# Nanobody changes at a mixed acidic, basic and greasy site on an MPN domain protein

A binder for this site has to satisfy several kinds of chemistry at once. The surface offers a helix with small and greasy side chains, an acidic residue near a proline, and a scatter of arginines beside a tryptophan. A greasy binder surface would leave the charges unanswered, while a highly charged one would waste the helix.

The target is the MPN domain-containing protein from Rhodospirillales, and the sequence shown may be only one domain of it. The binder is a nanobody, a single antibody domain that reaches its target mainly through three loops, CDR1 to CDR3. Every structure and every binding outcome described here is computed, and nothing has been measured.

Target sequence: MTAGPPIRLTRAVLGAVCAHARAALPAECCGLLLGPAGAPVLADEAVASANLAPAGGLDAFEIDTALHLALQRRARDAGRRILGLYHSHPGGLPIPSARDRAGAWDHGLVWLIVGDGGIVRAWRPGVHGFTEAAVEVDP

Starting nanobody: QVQLQESGGGLVQAGGSLRLSCAVSGITVSRLRMYWYRQAPGKQRELVAIILTSGSTLYADSAKGRFTISRDNTKNTVYLQMDNLKPEDTAVYYCNAFNAGNRYWGQGTQVTVSS

Numbering runs sequentially along each chain as shown, not by an antibody scheme. On the target, the helix presents Thr65, Ala66, His68, Leu69, Gln72 and Arg73. Glu62 sits in a loop just before it, with Pro54 close by, and Arg99, Trp105 and Asp106 lie further along the site. In the starting model, CDR1 and CDR3 of the binder meet the Glu62 region, while CDR2 and the neighboring framework cover the helix.

Each trial makes one change to the best design so far, which at first is the starting nanobody.

## R33E in CDR1

The first trial replaces binder Arg33 with glutamate. The arginine forms a salt bridge with target Glu62, packs against Glu62 and Leu52, and hydrogen-bonds through its side chain to the backbone of Leu52. The change is predicted to bind worse, so the starting design stays in place. The model gives no trustworthy placement for Glu33, hence no new contacts to read. A likely reason is charge: glutamate would set a negative group against Glu62, where a positive one had been.

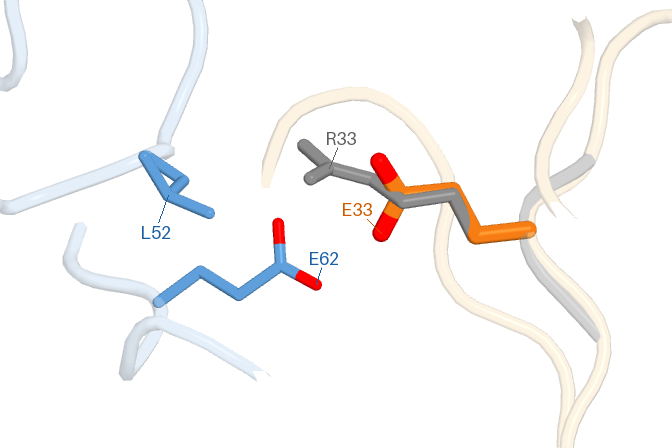
R33E in close-up, with the old side chain gray, the new one orange and target Leu52 and Glu62 blue, the variant being laid onto the earlier design's pose. These views use one predicted model apiece and draw its polar contacts as dashes; the text goes by what most predictions agree on, which may be fewer bonds.

## G101Q in CDR3

Next, binder Gly101 becomes glutamine. Glycine has no side chain, and here its backbone hydrogen-bonds to target Arg99. The change is expected to hurt binding, and the starting design is kept. The new interface is not modelled with confidence, so the fate of that hydrogen bond is unclear. Glutamine's bulk may disturb a loop that had room only for glycine.

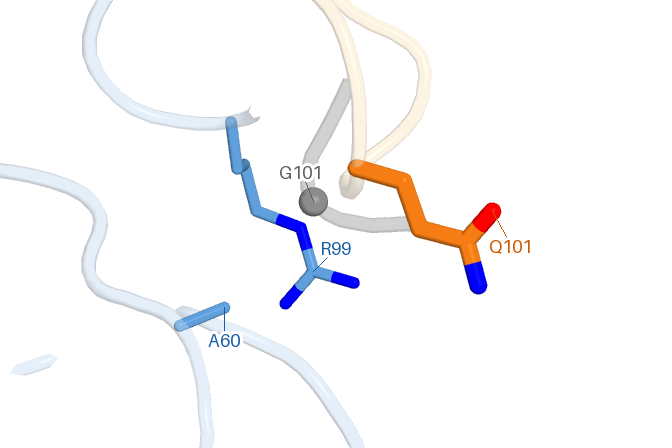
G101Q in close-up, with target Ala60 and Arg99.

## F98A in CDR3

This trial trims binder Phe98 to alanine. The phenylalanine ring packs against target Ala53, Pro54 and Glu62. By the model, the variant is less likely to bind, and the starting design remains the best so far. No dependable pose comes with it. The simplest inference is lost size: alanine is too small to fill the space of an aromatic ring.

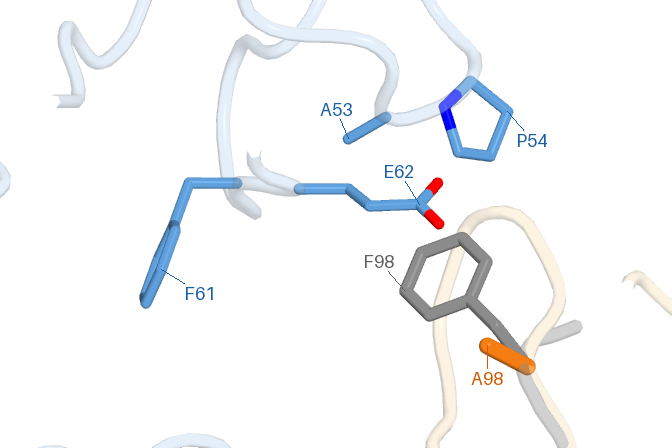
F98A in close-up, laid onto the earlier design's pose, with target Ala53, Pro54, Phe61 and Glu62.

## F98Y in CDR3

The same phenylalanine, with the same contacts to Ala53, Pro54 and Glu62, is now changed to tyrosine, which keeps the ring and adds a hydroxyl group. Predicted binding is again reduced, and the change is not carried forward. The model is unsure of this pose too. Since the ring is retained, lost size cannot be the explanation; the added hydroxyl may be poorly accommodated, but no contacts are available to confirm it.

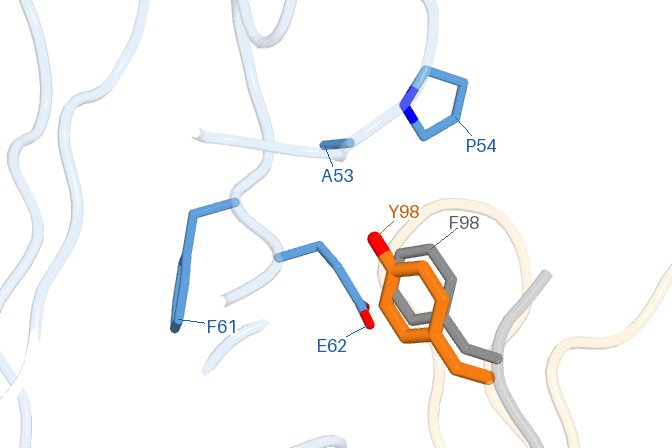
F98Y in close-up, with target Ala53, Pro54, Phe61 and Glu62.

## Y35S in CDR1

Binder Tyr35 hydrogen-bonds to target Glu62 and packs on Thr65, at the start of the helix. Here it becomes serine. The variant is predicted to bind worse, leaving the starting design in front. Its interface cannot be read with confidence. Serine keeps a hydroxyl but loses the aromatic ring, so it probably reaches less far and covers less of Thr65.

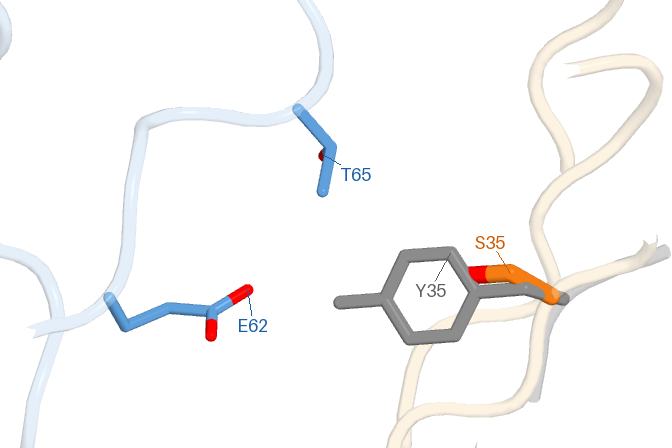
Y35S in close-up, with target Glu62 and Thr65.

## R103S in CDR3

Binder Arg103 is exchanged for serine. In the starting model the arginine makes only light contact with target Glu62, Ala102, Gly103 and Trp105. Even so, the change is expected to hurt, and the starting design stands. The new pose is too uncertain to interpret. Serine removes a long, positively charged side chain near acidic Glu62, which may matter, although such light contacts do not fully account for the result.

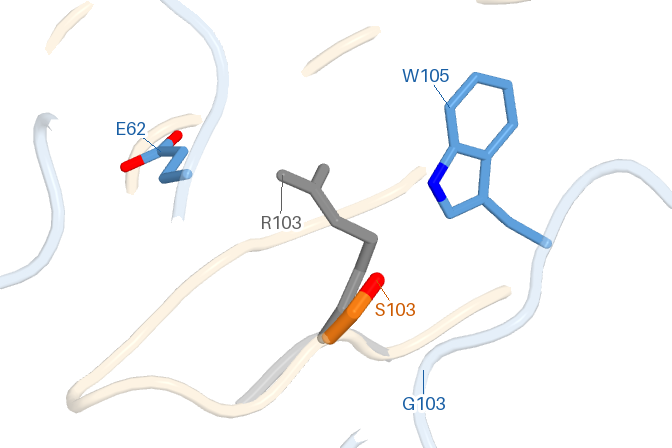
R103S in close-up, laid onto the earlier design's pose, with target Glu62, Gly103 and Trp105.

## Y59F in CDR2

Binder Tyr59 sits at the edge of the interface, just brushing target Leu69. Changing it to phenylalanine removes only the hydroxyl group. Predicted binding is essentially unchanged, and the starting design is retained. Phe59 has the same slight contact with Leu69. The hydroxyl had no modelled partner on the target, so losing it plausibly costs little.

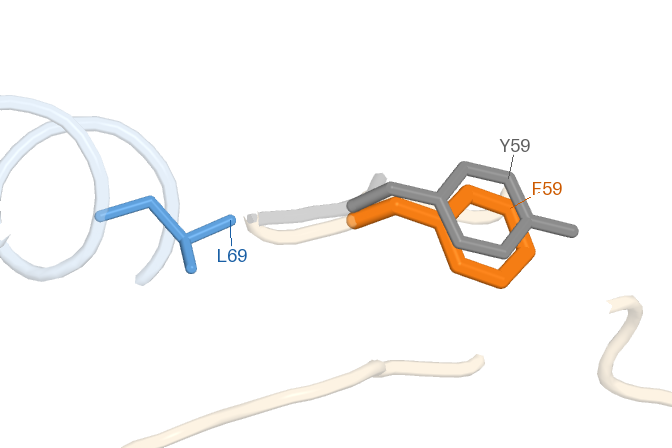
Y59F in close-up, with target Leu69.

## I50V in CDR2

Binder Ile50 packs on target Thr65 and Leu69, two neighbors on the helix. The change to valine shortens this greasy side chain by one carbon. The variant is predicted to bind better and becomes the best design so far. Val50 still packs on Thr65 but no longer on Leu69. The contacts therefore do not explain the gain; a slightly smaller side chain may simply fit better here.

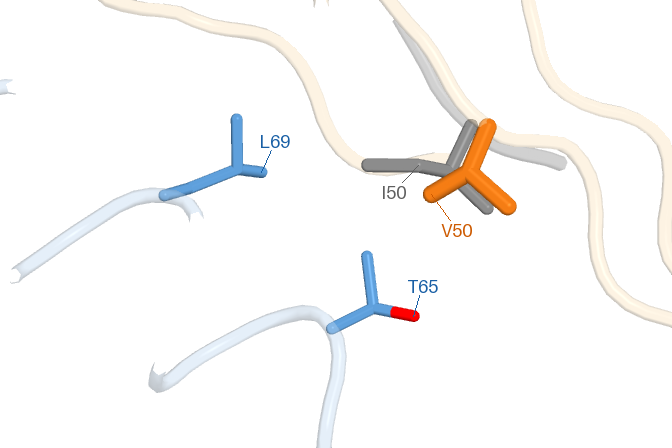
I50V in close-up, with target Thr65 and Leu69.

## A100N in CDR3

Working now from the design with Val50, this trial turns binder Ala100 into asparagine. The alanine makes slight contact with target Pro54 and Arg99. The outcome is about level with the best design so far, so the change is not adopted. Residue 100 now hydrogen-bonds to Arg99, but through its backbone. The new side chain adds no modelled contact of its own, which fits the flat result.

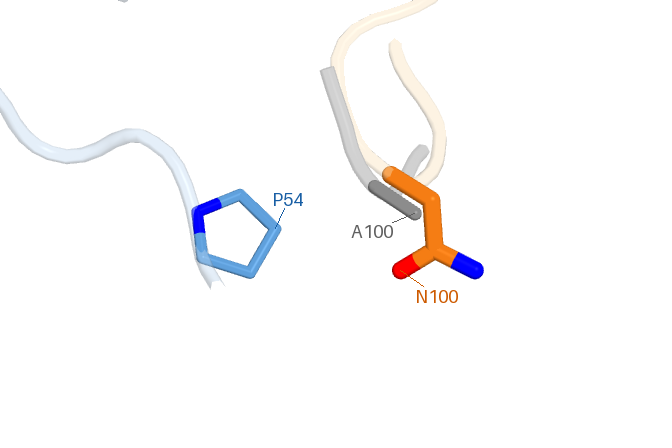
A100N in close-up, with target Pro54.

## F98H in CDR3

Position 98 is changed again, this time from phenylalanine to histidine in the Val50 design. There Phe98 packs on target Pro54 and Glu62. By the model, the histidine variant is more likely to bind, and it becomes the best design so far. His98 hydrogen-bonds to Glu62 and packs on it, giving up Pro54. Elsewhere, binder Tyr35 gains a hydrogen bond to Thr65, while binder Glu46 no longer packs on Gln72. Histidine is aromatic, polar and able to carry positive charge, so it plausibly suits an acidic neighbor better than phenylalanine or tyrosine does.

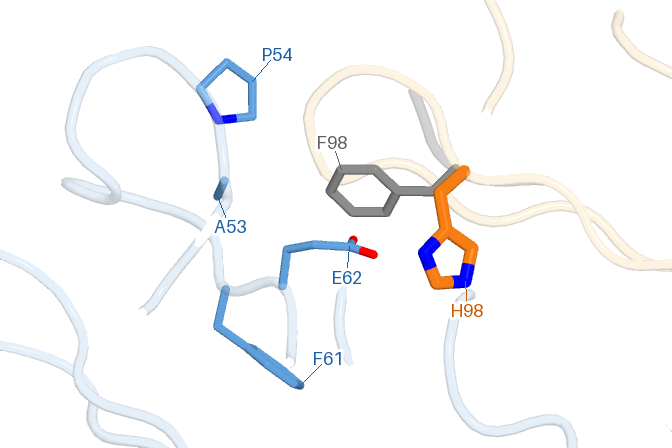
F98H in close-up, with target Ala53, Pro54, Phe61 and Glu62.

## G101A in CDR3

Binder Gly101, whose backbone still hydrogen-bonds to target Arg99, becomes alanine, the smallest step up from glycine. Predicted binding is reduced, and the design with Val50 and His98 is kept. Ala101 holds no steady contact with the target. Nearby, binder Asn102 loses its hydrogen bond to Arg99 and binder Arg45 its packing on Asp106, while Glu46 packs on Gln72 and Ala100 on Pro54. As with glutamine, a side chain at this position may disturb the loop.

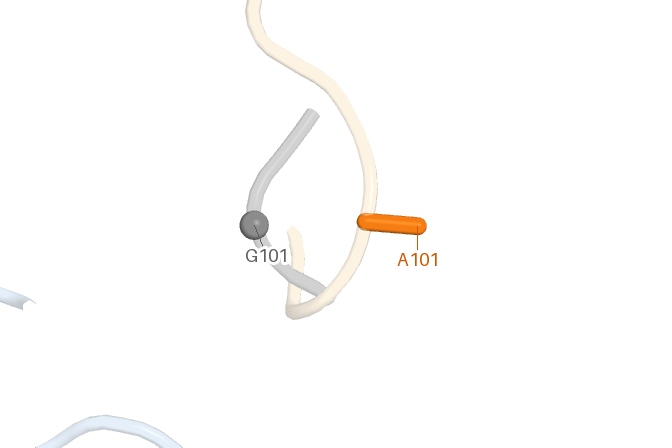
G101A in close-up, the old binder laid onto the new pose, with no target residue close enough to be drawn.

## R33W in CDR1

Binder Arg33 is now replaced by tryptophan. In the current best design the arginine has its salt bridge with target Glu62 and a hydrogen bond to Thr65. The variant is predicted to bind much worse and is dropped. No confident arrangement emerges for Trp33. Tryptophan is large but uncharged, so it cannot replace the salt bridge, which agrees with the earlier result for glutamate.

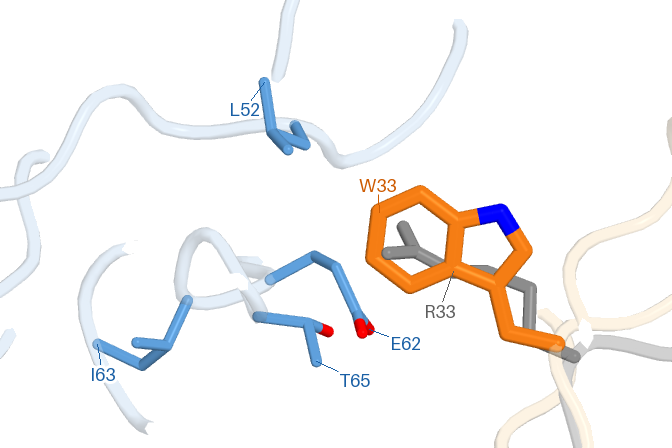
R33W in close-up, laid onto the earlier design's pose, with target Leu52, Glu62, Ile63 and Thr65.

## L58I in CDR2

Binder Leu58 packs on target Thr65 and Ala66. Isoleucine has the same atoms in a different branching pattern. Despite that similarity, the change is expected to hurt binding badly, and the best design so far is unaltered. Ile58 packs on Thr65 and Leu69 instead of Ala66; binder Gln44 loses its packing on Arg81, and Glu46 gains Gln72. These modest shifts do not explain so large a drop, though side-chain shape may play a part.

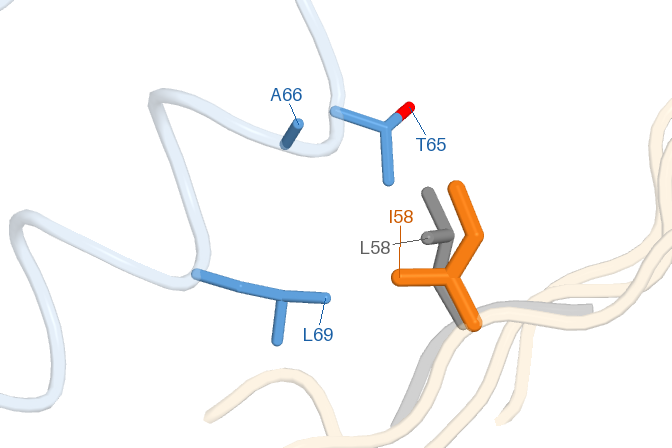
L58I in close-up, with target Thr65, Ala66 and Leu69.

## R103K in CDR3

In the current best design, binder Arg103 is well engaged: it forms a salt bridge with target Glu62, packs on Phe61 and Gly103, and hydrogen-bonds through its side chain to the backbone of Phe61. The change is to lysine. Predicted binding is greatly improved, and this becomes the best design so far. Only the hydrogen bond to the Phe61 backbone remains, and binder Gln44 no longer packs on Arg81. With fewer contacts, the size of the gain is unexplained. Lysine does keep a long, positively charged side chain, which serine lacked.

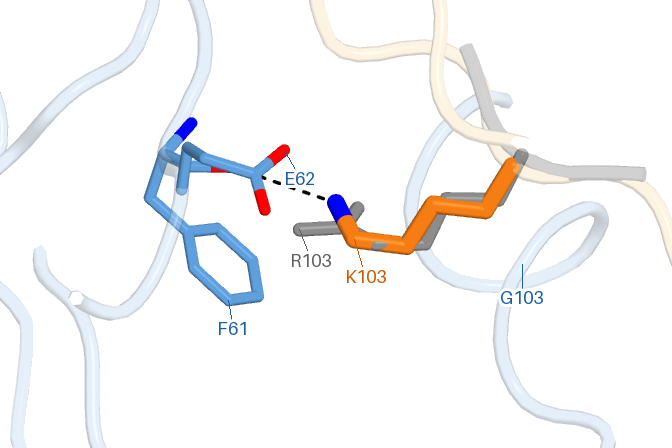
R103K in close-up, with target Phe61, Glu62 and Gly103.

## Y35Q in CDR1

Binder Tyr35 now hydrogen-bonds to both Glu62 and Thr65 of the target and packs on Thr65. Glutamine takes its place, polar but without a ring. The variant is predicted to bind far worse, so the design with Lys103 is kept. Gln35 only grazes Thr65, and both hydrogen bonds are gone. Like serine, it lacks the aromatic surface of tyrosine, which is the likeliest loss.

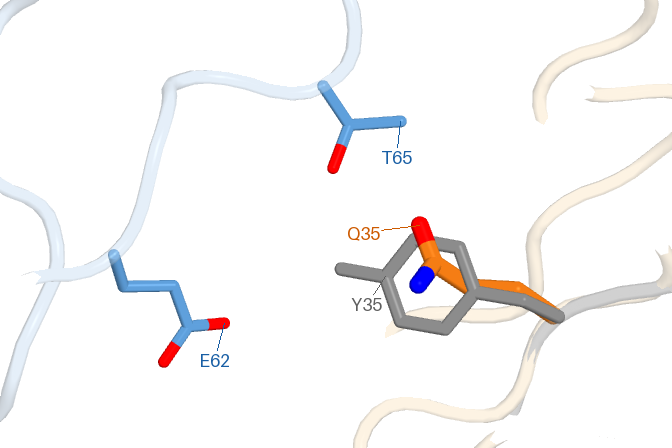
Y35Q in close-up, with target Glu62 and Thr65.

## The overall best design

The best design overall carries I50V, F98H and R103K, and is predicted to bind far better than the starting nanobody.

Final nanobody: QVQLQESGGGLVQAGGSLRLSCAVSGITVSRLRMYWYRQAPGKQRELVAVILTSGSTLYADSAKGRFTISRDNTKNTVYLQMDNLKPEDTAVYYCNAHNAGNKYWGQGTQVTVSS

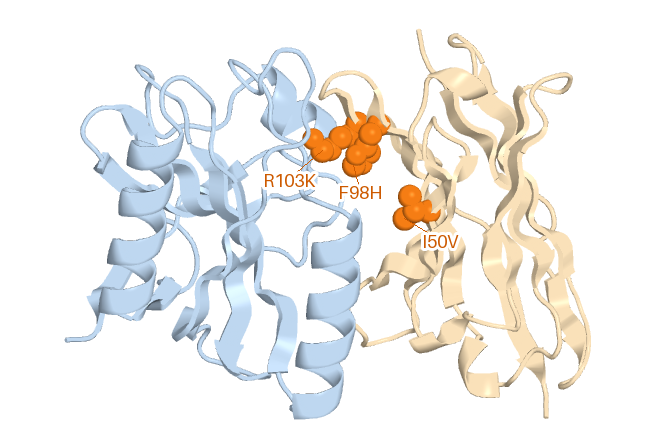
The whole final complex, with the target pale blue, the binder pale orange and the side chains changed from the start shown as orange spheres.

## What this target wants from a binder

Around target Glu62, the predictions favor positive or polar side chains. Position 33 wants arginine; a negative or a bulky neutral residue is best avoided. Position 35 wants tyrosine, since polar residues without the ring fall short. Position 98 favors histidine over phenylalanine, alanine or tyrosine, although the last two were tried only in the starting design. Position 103 favors a long, positive side chain, with lysine ahead of arginine for reasons the contacts leave open.

Along the helix, the predictions favor compact greasy residues: valine at 50 and leucine at 58, where even isoleucine is costly. Position 101 is best left as glycine, near target Arg99. Positions 59 and 100 tolerate the single change tried at each.

Other modelled contacts, such as binder Leu47 on His68 and Leu69, the salt bridge from Asp61 to Arg73, and Asn102 bonded to Arg99, look worth keeping, but no trial changes them directly. More contacts did not always mean better predicted binding, so a contact count alone is a poor guide here.